# Side-chain changes in a nanobody designed against a bacterial flavodoxin reductase

The target is a bacterial protein of flavodoxin reductase (ferredoxin-NADPH reductase) family 1, possibly a single domain of it. Its site comprises loop residues Gln72, Val74, Cys75, His89 and Asp91 to Thr95, together with helical Thr96, Glu98 and Gln99.

Target sequence: MDHVLSTARAQGWPEDRLHYEFFGTVVVKTDQDQSFRVKLASSGRIILVPQEKTVVQALAAAGVEVPTSCEQGVCGTCLTRVLEGEPDHKDFYLTTAEQAANDQFMPCCSRSKSPMLVLDL

Starting nanobody: QVQLQESGGGLVQPGGSLRLSCAASGDISSIHTVGWYRQAPGHQRELVAVKADDGRTDYTESVKGRFTISRDNARKMVYLQMNSLKPEDTAVYYCNALQAIYIGRRRYDYYYWGQGTQVTVSS

Predicted structure:
Amino acid sequence: MDHVLSTARAQGWPEDRLHYEFFGTVVVKTDQDQSFRVKLASSGRIILVPQEKTVVQALAAAGVEVPTSCEQGVCGTCLTRVLEGEPDHKDFYLTTAEQAANDQFMPCCSRSKSPMLVLDL
Amino acid sequence: QVQLQESGGGLVQPGGSLRLSCAASGDISSIHTVGWYRQAPGHQRELVAVKADDGRTDYTESVKGRFTISRDNARKMVYLQMNSLKPEDTAVYYCNALQAIYIGRRRYDYYYWGQGTQVTVSS
Repeated sequence: MDHVLSTARAQGWPEDRLHYEFFGTVVVKTDQDQSFRVKLASSGRIILVPQEKTVVQALAAAGVEVPTSCEQGVCGTCLTRVLEGEPDHKDFYLTTAEQAANDQFMPCCSRSKSPMLVLDL
Repeated sequence: QVQLQESGGGLVQPGGSLRLSCAASGDISSIHTVGWYRQAPGHQRELVAVKADDGRTDYTESVKGRFTISRDNARKMVYLQMNSLKPEDTAVYYCNALQAIYIGRRRYDYYYWGQGTQVTVSS
């Protein structure tokens, strides 16, 4: 199986979302820091990826299909280009160097460290 | 080319333990992900355990806490320690490796499989 890798353009976005809560005099961390948004570069459409759904599931619910096969992060079929943002890589397909480049990710299993990922979709 | 050879299977009673070994030979320079799969008669091959070159691991739910994948790069070995074995773990176990090779900017994926080793858990 051949994969074509290409350089993705990185673009900085202002971070105006914070993953924290204030509660009286105590700052309470929230487990909701795993939800995030994806923006489709082709349309500008923004889709919420809630904590309980994978990116593939959230895209499918919004009518956007990404090819899948194993859905376990081992086969590379769902590999998707990332134009901006920092993925939280959970796959077993990309090498350490490829993950560090942050220009692609596996939406069947991986998530985001940043509030938004801009995807080449 | 990479060749994989499993060993360590056999017959064991429920609650017992086995350690499977997978010897890798040939050009292993770009193997970054190793794994164990299993197939019972009449079932599809399923992922059991996987380990990336950065040390991350994952397991199918039915074996979590009982099985441990490990890798010894110096000896070119991959292991599966199987504890608290159950009859439903009976299967042929296969070692698997993913090799990513670059020629220029193009990545090529090579998946290697051993021939399997039988594990039978029966009283």

Numbering is sequential along each chain, not an antibody scheme. All structures and binding outcomes are computational predictions, not measurements. Each design changes the nanobody and is compared with the baseline, the best design so far.

## R56Y

R56Y sharply reduces predicted binding. In the starting design, CDR2 Arg56 hydrogen-bonds to the backbone of target Asp91 and packs against target Phe92. The variant has no reliable pose, perhaps because a rigid ring cannot reproduce arginine's flexible reach.

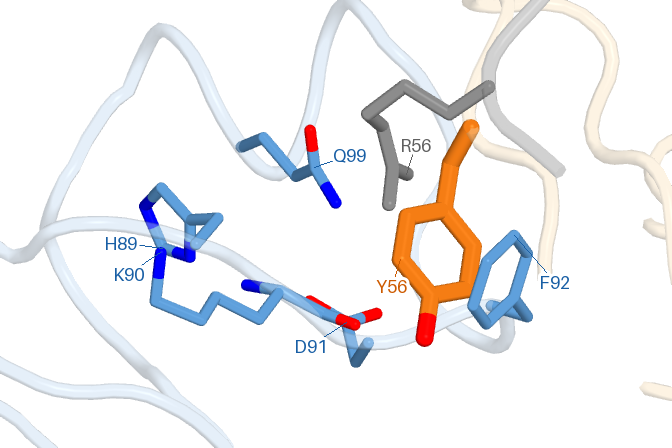
R56Y is overlaid on the baseline pose near target Asp91 and Phe92, with the old side chain gray, the new one orange and target residues blue. The close-ups each come from a single predicted structure, whose polar contacts are dashed; some don't hold up in repeat predictions, and the text doesn't count them.

## L98D + A100H

Predicted binding is greatly reduced by L98D + A100H. In CDR3, Leu98 rests against target Tyr93 and Ala100 grazes target Thr95. No convincing complex forms. A carboxylate beside the aromatic ring or crowding by histidine could be responsible.

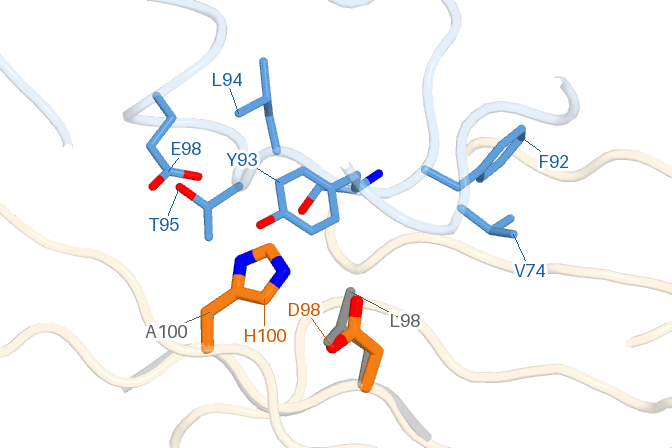
L98D + A100H is overlaid on the baseline pose near target Tyr93 and Thr95.

## A52R + D58M

A52R + D58M improves predicted binding and becomes the baseline. CDR2 Ala52 only packs against target Phe92. Arg52 keeps that contact and adds hydrogen bonds to the target's Asp91 and Leu94 backbone and to Thr96 and Gln99. Met58 retains aspartate's contact with Phe92 and also reaches target Gln72.

As the pose shifts, binder Arg56 leaves its old partners and bonds to target Gln99 and the His89 backbone. Both the larger polar network and the less polar neighbor for Phe92 may contribute.

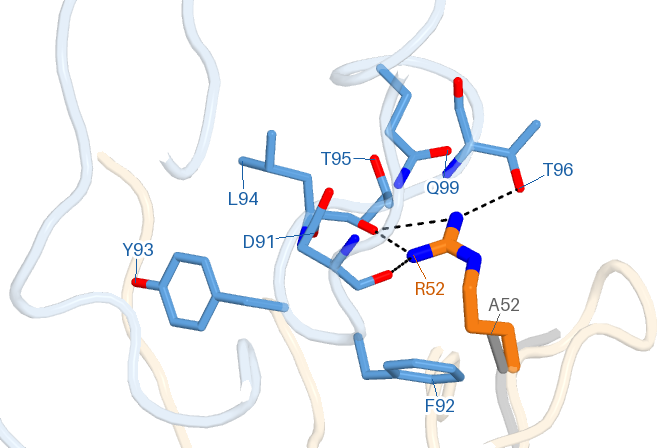
A52R is shown with target Asp91, Phe92, Leu94, Thr96 and Gln99.

## R52K + R107M

With R52K + R107M, predicted binding is severely reduced and no pose is dependable. CDR3 Arg107 normally contacts target Tyr93, bonds to its backbone and forms a salt bridge with target Glu98. Methionine cannot supply those polar interactions, while lysine offers fewer hydrogen-bond donors than Arg52. Either loss could matter.

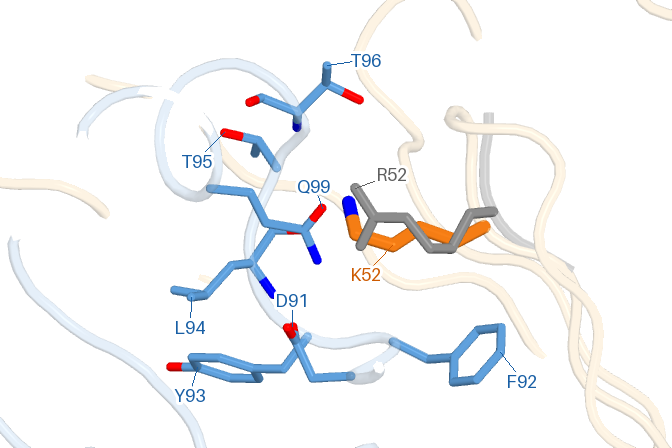
R52K is overlaid on the baseline pose near target Asp91, Phe92, Leu94 and Thr96.

## T33G + D109Y

T33G + D109Y causes a large reduction in predicted binding. CDR1 Thr33 packs against target Phe92 and bonds to its backbone, while CDR3 Asp109 packs against and bonds to target Tyr93. The variant cannot be placed confidently. Glycine may leave a gap, and tyrosine may be too bulky.

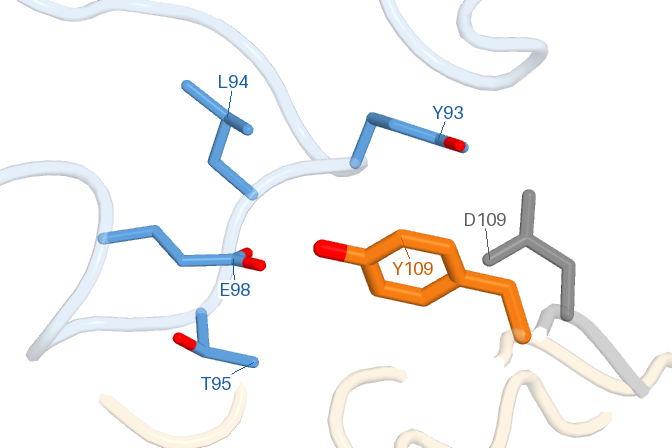
D109Y is overlaid on the baseline pose near target Tyr93.

## T57V + D109S

Predicted binding is essentially unchanged by T57V + D109S, so the baseline stands. CDR2 position 57 only brushes target Phe92 with either side chain. Ser109 preserves the hydrogen bond and packing with target Tyr93, suggesting that this contact needs no negative charge. In the shifted pose, binder Arg56 trades its bond to target Gln99 for packing on Phe92, and binder Arg107 gains a bond to the Tyr93 side chain.

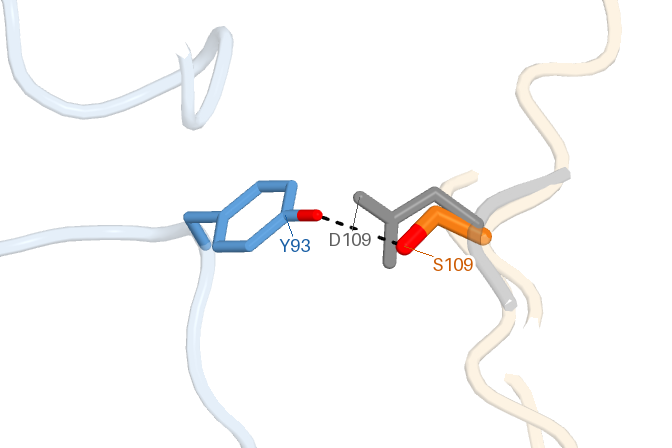
D109S is shown beside target Tyr93, with the old binder laid onto the new pose.

## I103R + D109E

I103R + D109E gives improved predicted binding, and both changes are carried forward. CDR3 position 103 has no stable target contact before or after. Glu109 keeps the interactions with target Tyr93 and adds packing on target Thr7 and a backbone-to-backbone bond with target Ala8, although these additions do not persist in later models.

Binder Arg107 gains a bond to the Tyr93 side chain, while Arg56 loses its bond to target Gln99. Glutamate's extra reach may help, but its effect is not separated from that of Arg103.

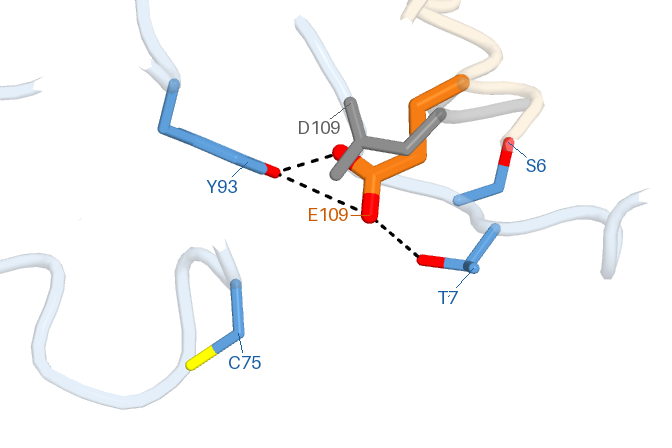
D109E is shown with target Thr7 and Tyr93, with the old binder laid onto the new pose.

## T33V

T33V improves predicted binding and joins the baseline. Valine gives up threonine's hydrogen bond to the backbone of target Phe92 but still packs against that residue. The pose adjusts, and binder Arg56 regains its bond to target Gln99. A similarly shaped, nonpolar side chain appears to be worth more here than the lost bond.

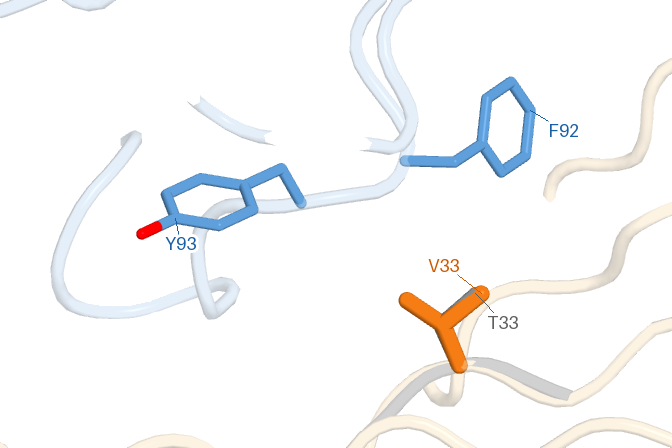
T33V is shown beside target Phe92 and Tyr93, with the old binder laid onto the new pose.

## Y102G + E109D

Predicted binding is reduced with Y102G + E109D. CDR3 Tyr102 packs against and hydrogen-bonds to target Glu98, and glycine does neither. Asp109 keeps its contacts with target Tyr93, while binder Arg107 switches its bond from that residue's side chain to its backbone. Losing the tyrosine is a plausible cause, though shortening residue 109 may contribute.

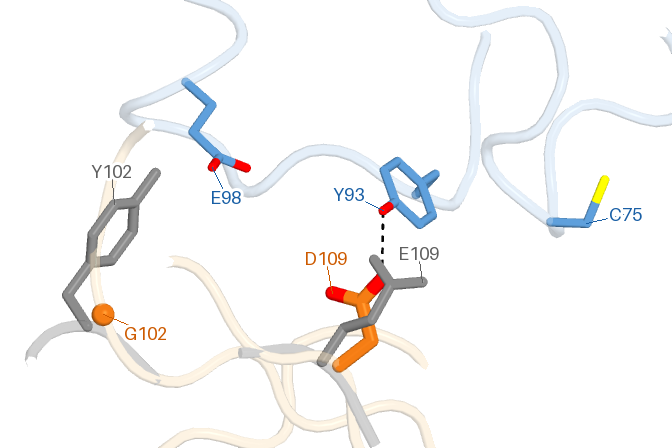
Y102G + E109D is shown with target Tyr93 and Glu98.

## R52T

R52T alone greatly reduces predicted binding. Threonine still touches target Phe92 but loses arginine's bonds to the target's Asp91 and Leu94 backbone and to Thr96. Binder Arg56 also abandons target His89 and Gln99, returning to the Asp91 backbone. Packing at position 52 thus seems insufficient to sustain the CDR2 network.

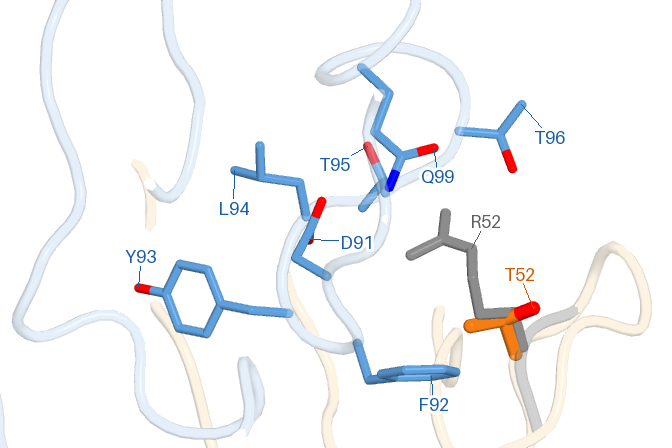
R52T is shown with target Asp91, Phe92, Leu94 and Thr96.

## R52K + D54H

R52K + D54H leads to reduced predicted binding. Lys52 keeps the contact with target Phe92 and the bond to the Leu94 backbone, but not those to Asp91 and Thr96. CDR2 Asp54 lightly touches target Thr96 and Gln99, whereas histidine has no lasting contact. Binder Asp53 and Arg56 also lose their bonds to Thr96 and Gln99, respectively. Lysine seems only a partial substitute for arginine, although His54 may share responsibility.

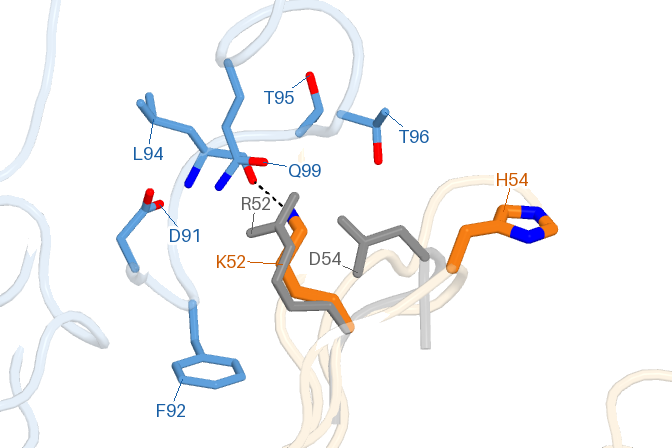
R52K + D54H is shown near target Leu94, Thr96 and Gln99, with the old binder laid onto the new pose.

## D53Y + R56K

For D53Y + R56K, predicted binding is strongly reduced and no credible pose emerges. The changes replace CDR2 Asp53, which bonds to target Thr96, and Arg56, which bridges target Gln99 and the His89 backbone. Tyrosine may crowd the helix, and lysine may be unable to span the same partners.

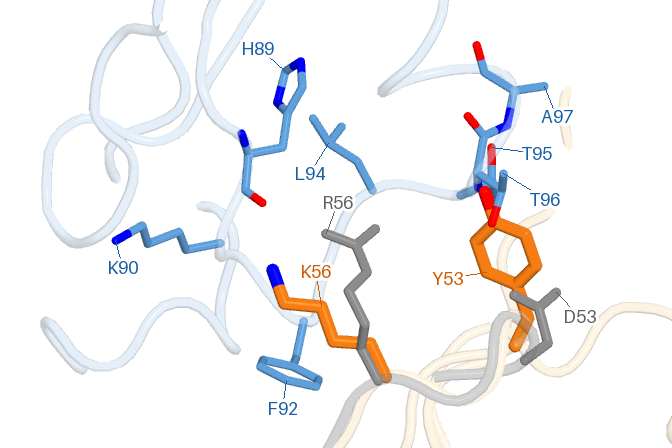
D53Y + R56K is overlaid on the baseline pose near target His89 and Thr96.

## L98V + A100G

L98V + A100G reduces predicted binding by a wide margin. Val98 loses leucine's packing on target Tyr93, and Gly100 loses alanine's slight contact with target Thr95. A new bond from binder Arg107 to the Tyr93 backbone does not compensate. Valine may be too short, and glycine may loosen CDR3.

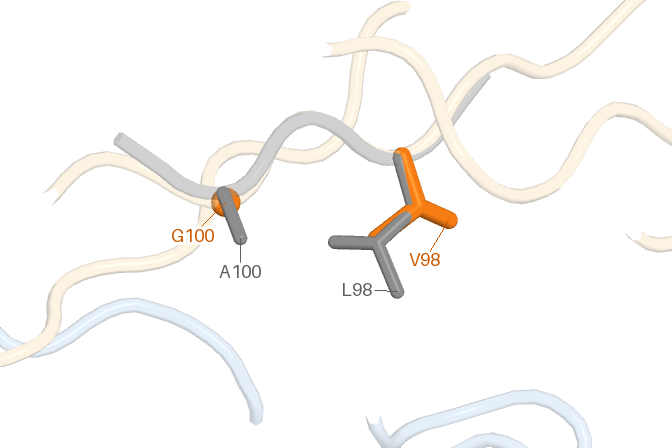
L98V + A100G is shown with the old binder laid onto the new pose and no target residue close enough to draw.

## S29T

S29T leaves predicted binding about the same and is not retained. The pose shifts, but neither side chain at this CDR1 position steadily contacts the target, which fits the neutral result.

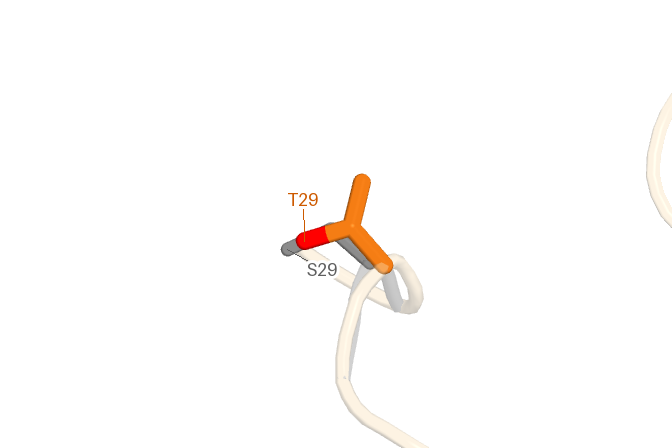
S29T is shown with the old binder laid onto the new pose and no target residue within drawing range.

## M58L

With M58L, predicted binding is effectively unchanged, and methionine stays. Both side chains pack against target Phe92, so either hydrophobic shape appears adequate.

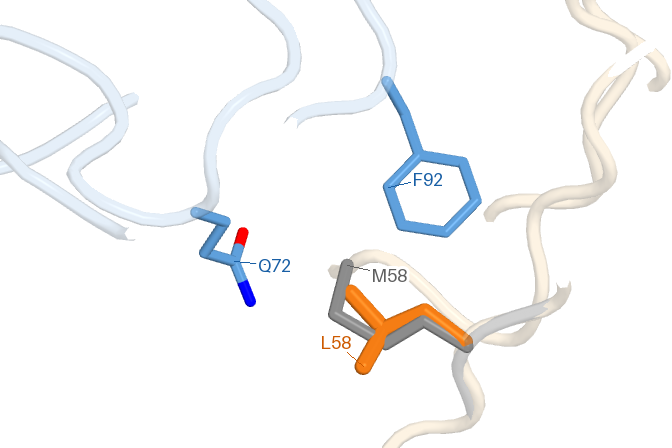
M58L is shown near target Gln72 and Phe92, with the old binder laid onto the new pose.

## V33D + R52H

Predicted binding is heavily reduced by V33D + R52H, which yields no trustworthy pose. Aspartate puts a charge where valine meets target Phe92, and histidine is probably too short to reproduce arginine's hydrogen bonds. Their separate effects are unresolved.

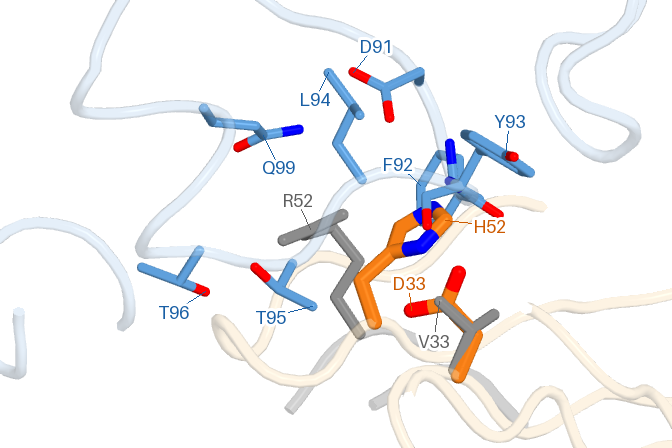
V33D + R52H is overlaid on the baseline pose near target Asp91, Phe92, Leu94 and Thr96.

## D54R

D54R reduces predicted binding. Arginine loses aspartate's light contact with target Thr96 and Gln99 and finds no steady partner. As the pose moves, binder Arg52 and Asp53 lose their bonds to Thr96, and Arg56 its bond to Gln99, despite added packing elsewhere. Together with the His54 design, this suggests that Asp54 helps position its CDR2 neighbors.

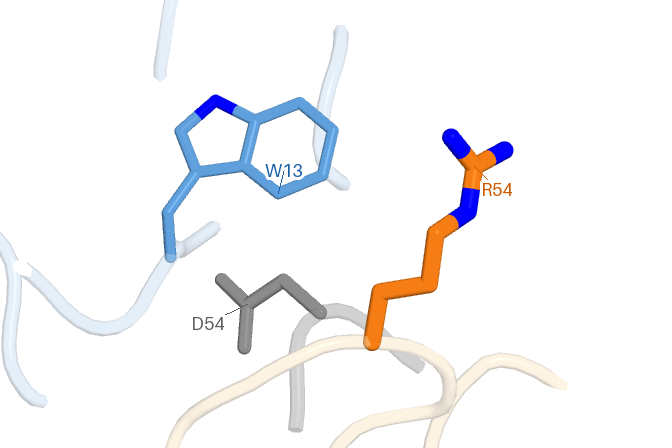
D54R is shown with target Trp13, with the old binder laid onto the new pose.

## What the predictions favor

The best design carries T33V + A52R + D58M + I103R + D109E. Its interface is confidently modelled, and predicted binding is greatly improved over the start.

Final nanobody: QVQLQESGGGLVQPGGSLRLSCAASGDISSIHVVGWYRQAPGHQRELVAVKRDDGRTMYTESVKGRFTISRDNARKMVYLQMNSLKPEDTAVYYCNALQAIYRGRRRYEYYYWGQGTQVTVSS

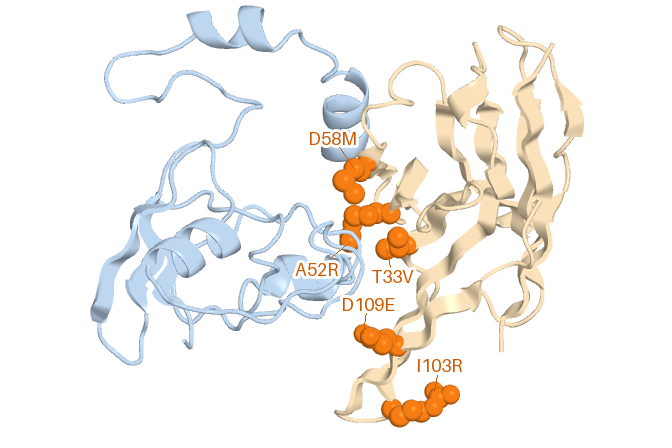
The final complex is shown with the target pale blue, the binder pale orange and side chains that differ from the start as orange spheres.

The predictions favor nonpolar packing around target Phe92, with valine at binder position 33 and methionine or leucine at 58. They also favor a CDR2 hydrogen-bond network: binder Arg52 reaches the target's Asp91 and Leu94 backbone and Thr96, Asp53 bonds to Thr96, and Arg56 links His89 and Gln99. Binder Asp54 appears to support this arrangement.

Around target Tyr93 and Glu98, the favored CDR3 offers Leu98 for packing, Tyr102 for packing and hydrogen bonding, and Arg107 for a salt bridge. Position 109 suits a nonaromatic hydrogen-bonding side chain, with glutamate in the best design. These CDR3 preferences rest on paired changes and are less certain.

The predictions argue against replacing binder Arg52 or Arg56 and against large or positive residues at 54. More tentatively, they disfavor aspartate at 33 or 98, tyrosine at 53 or 109, and shrinking the side chains that cover target Phe92, Tyr93 and Glu98.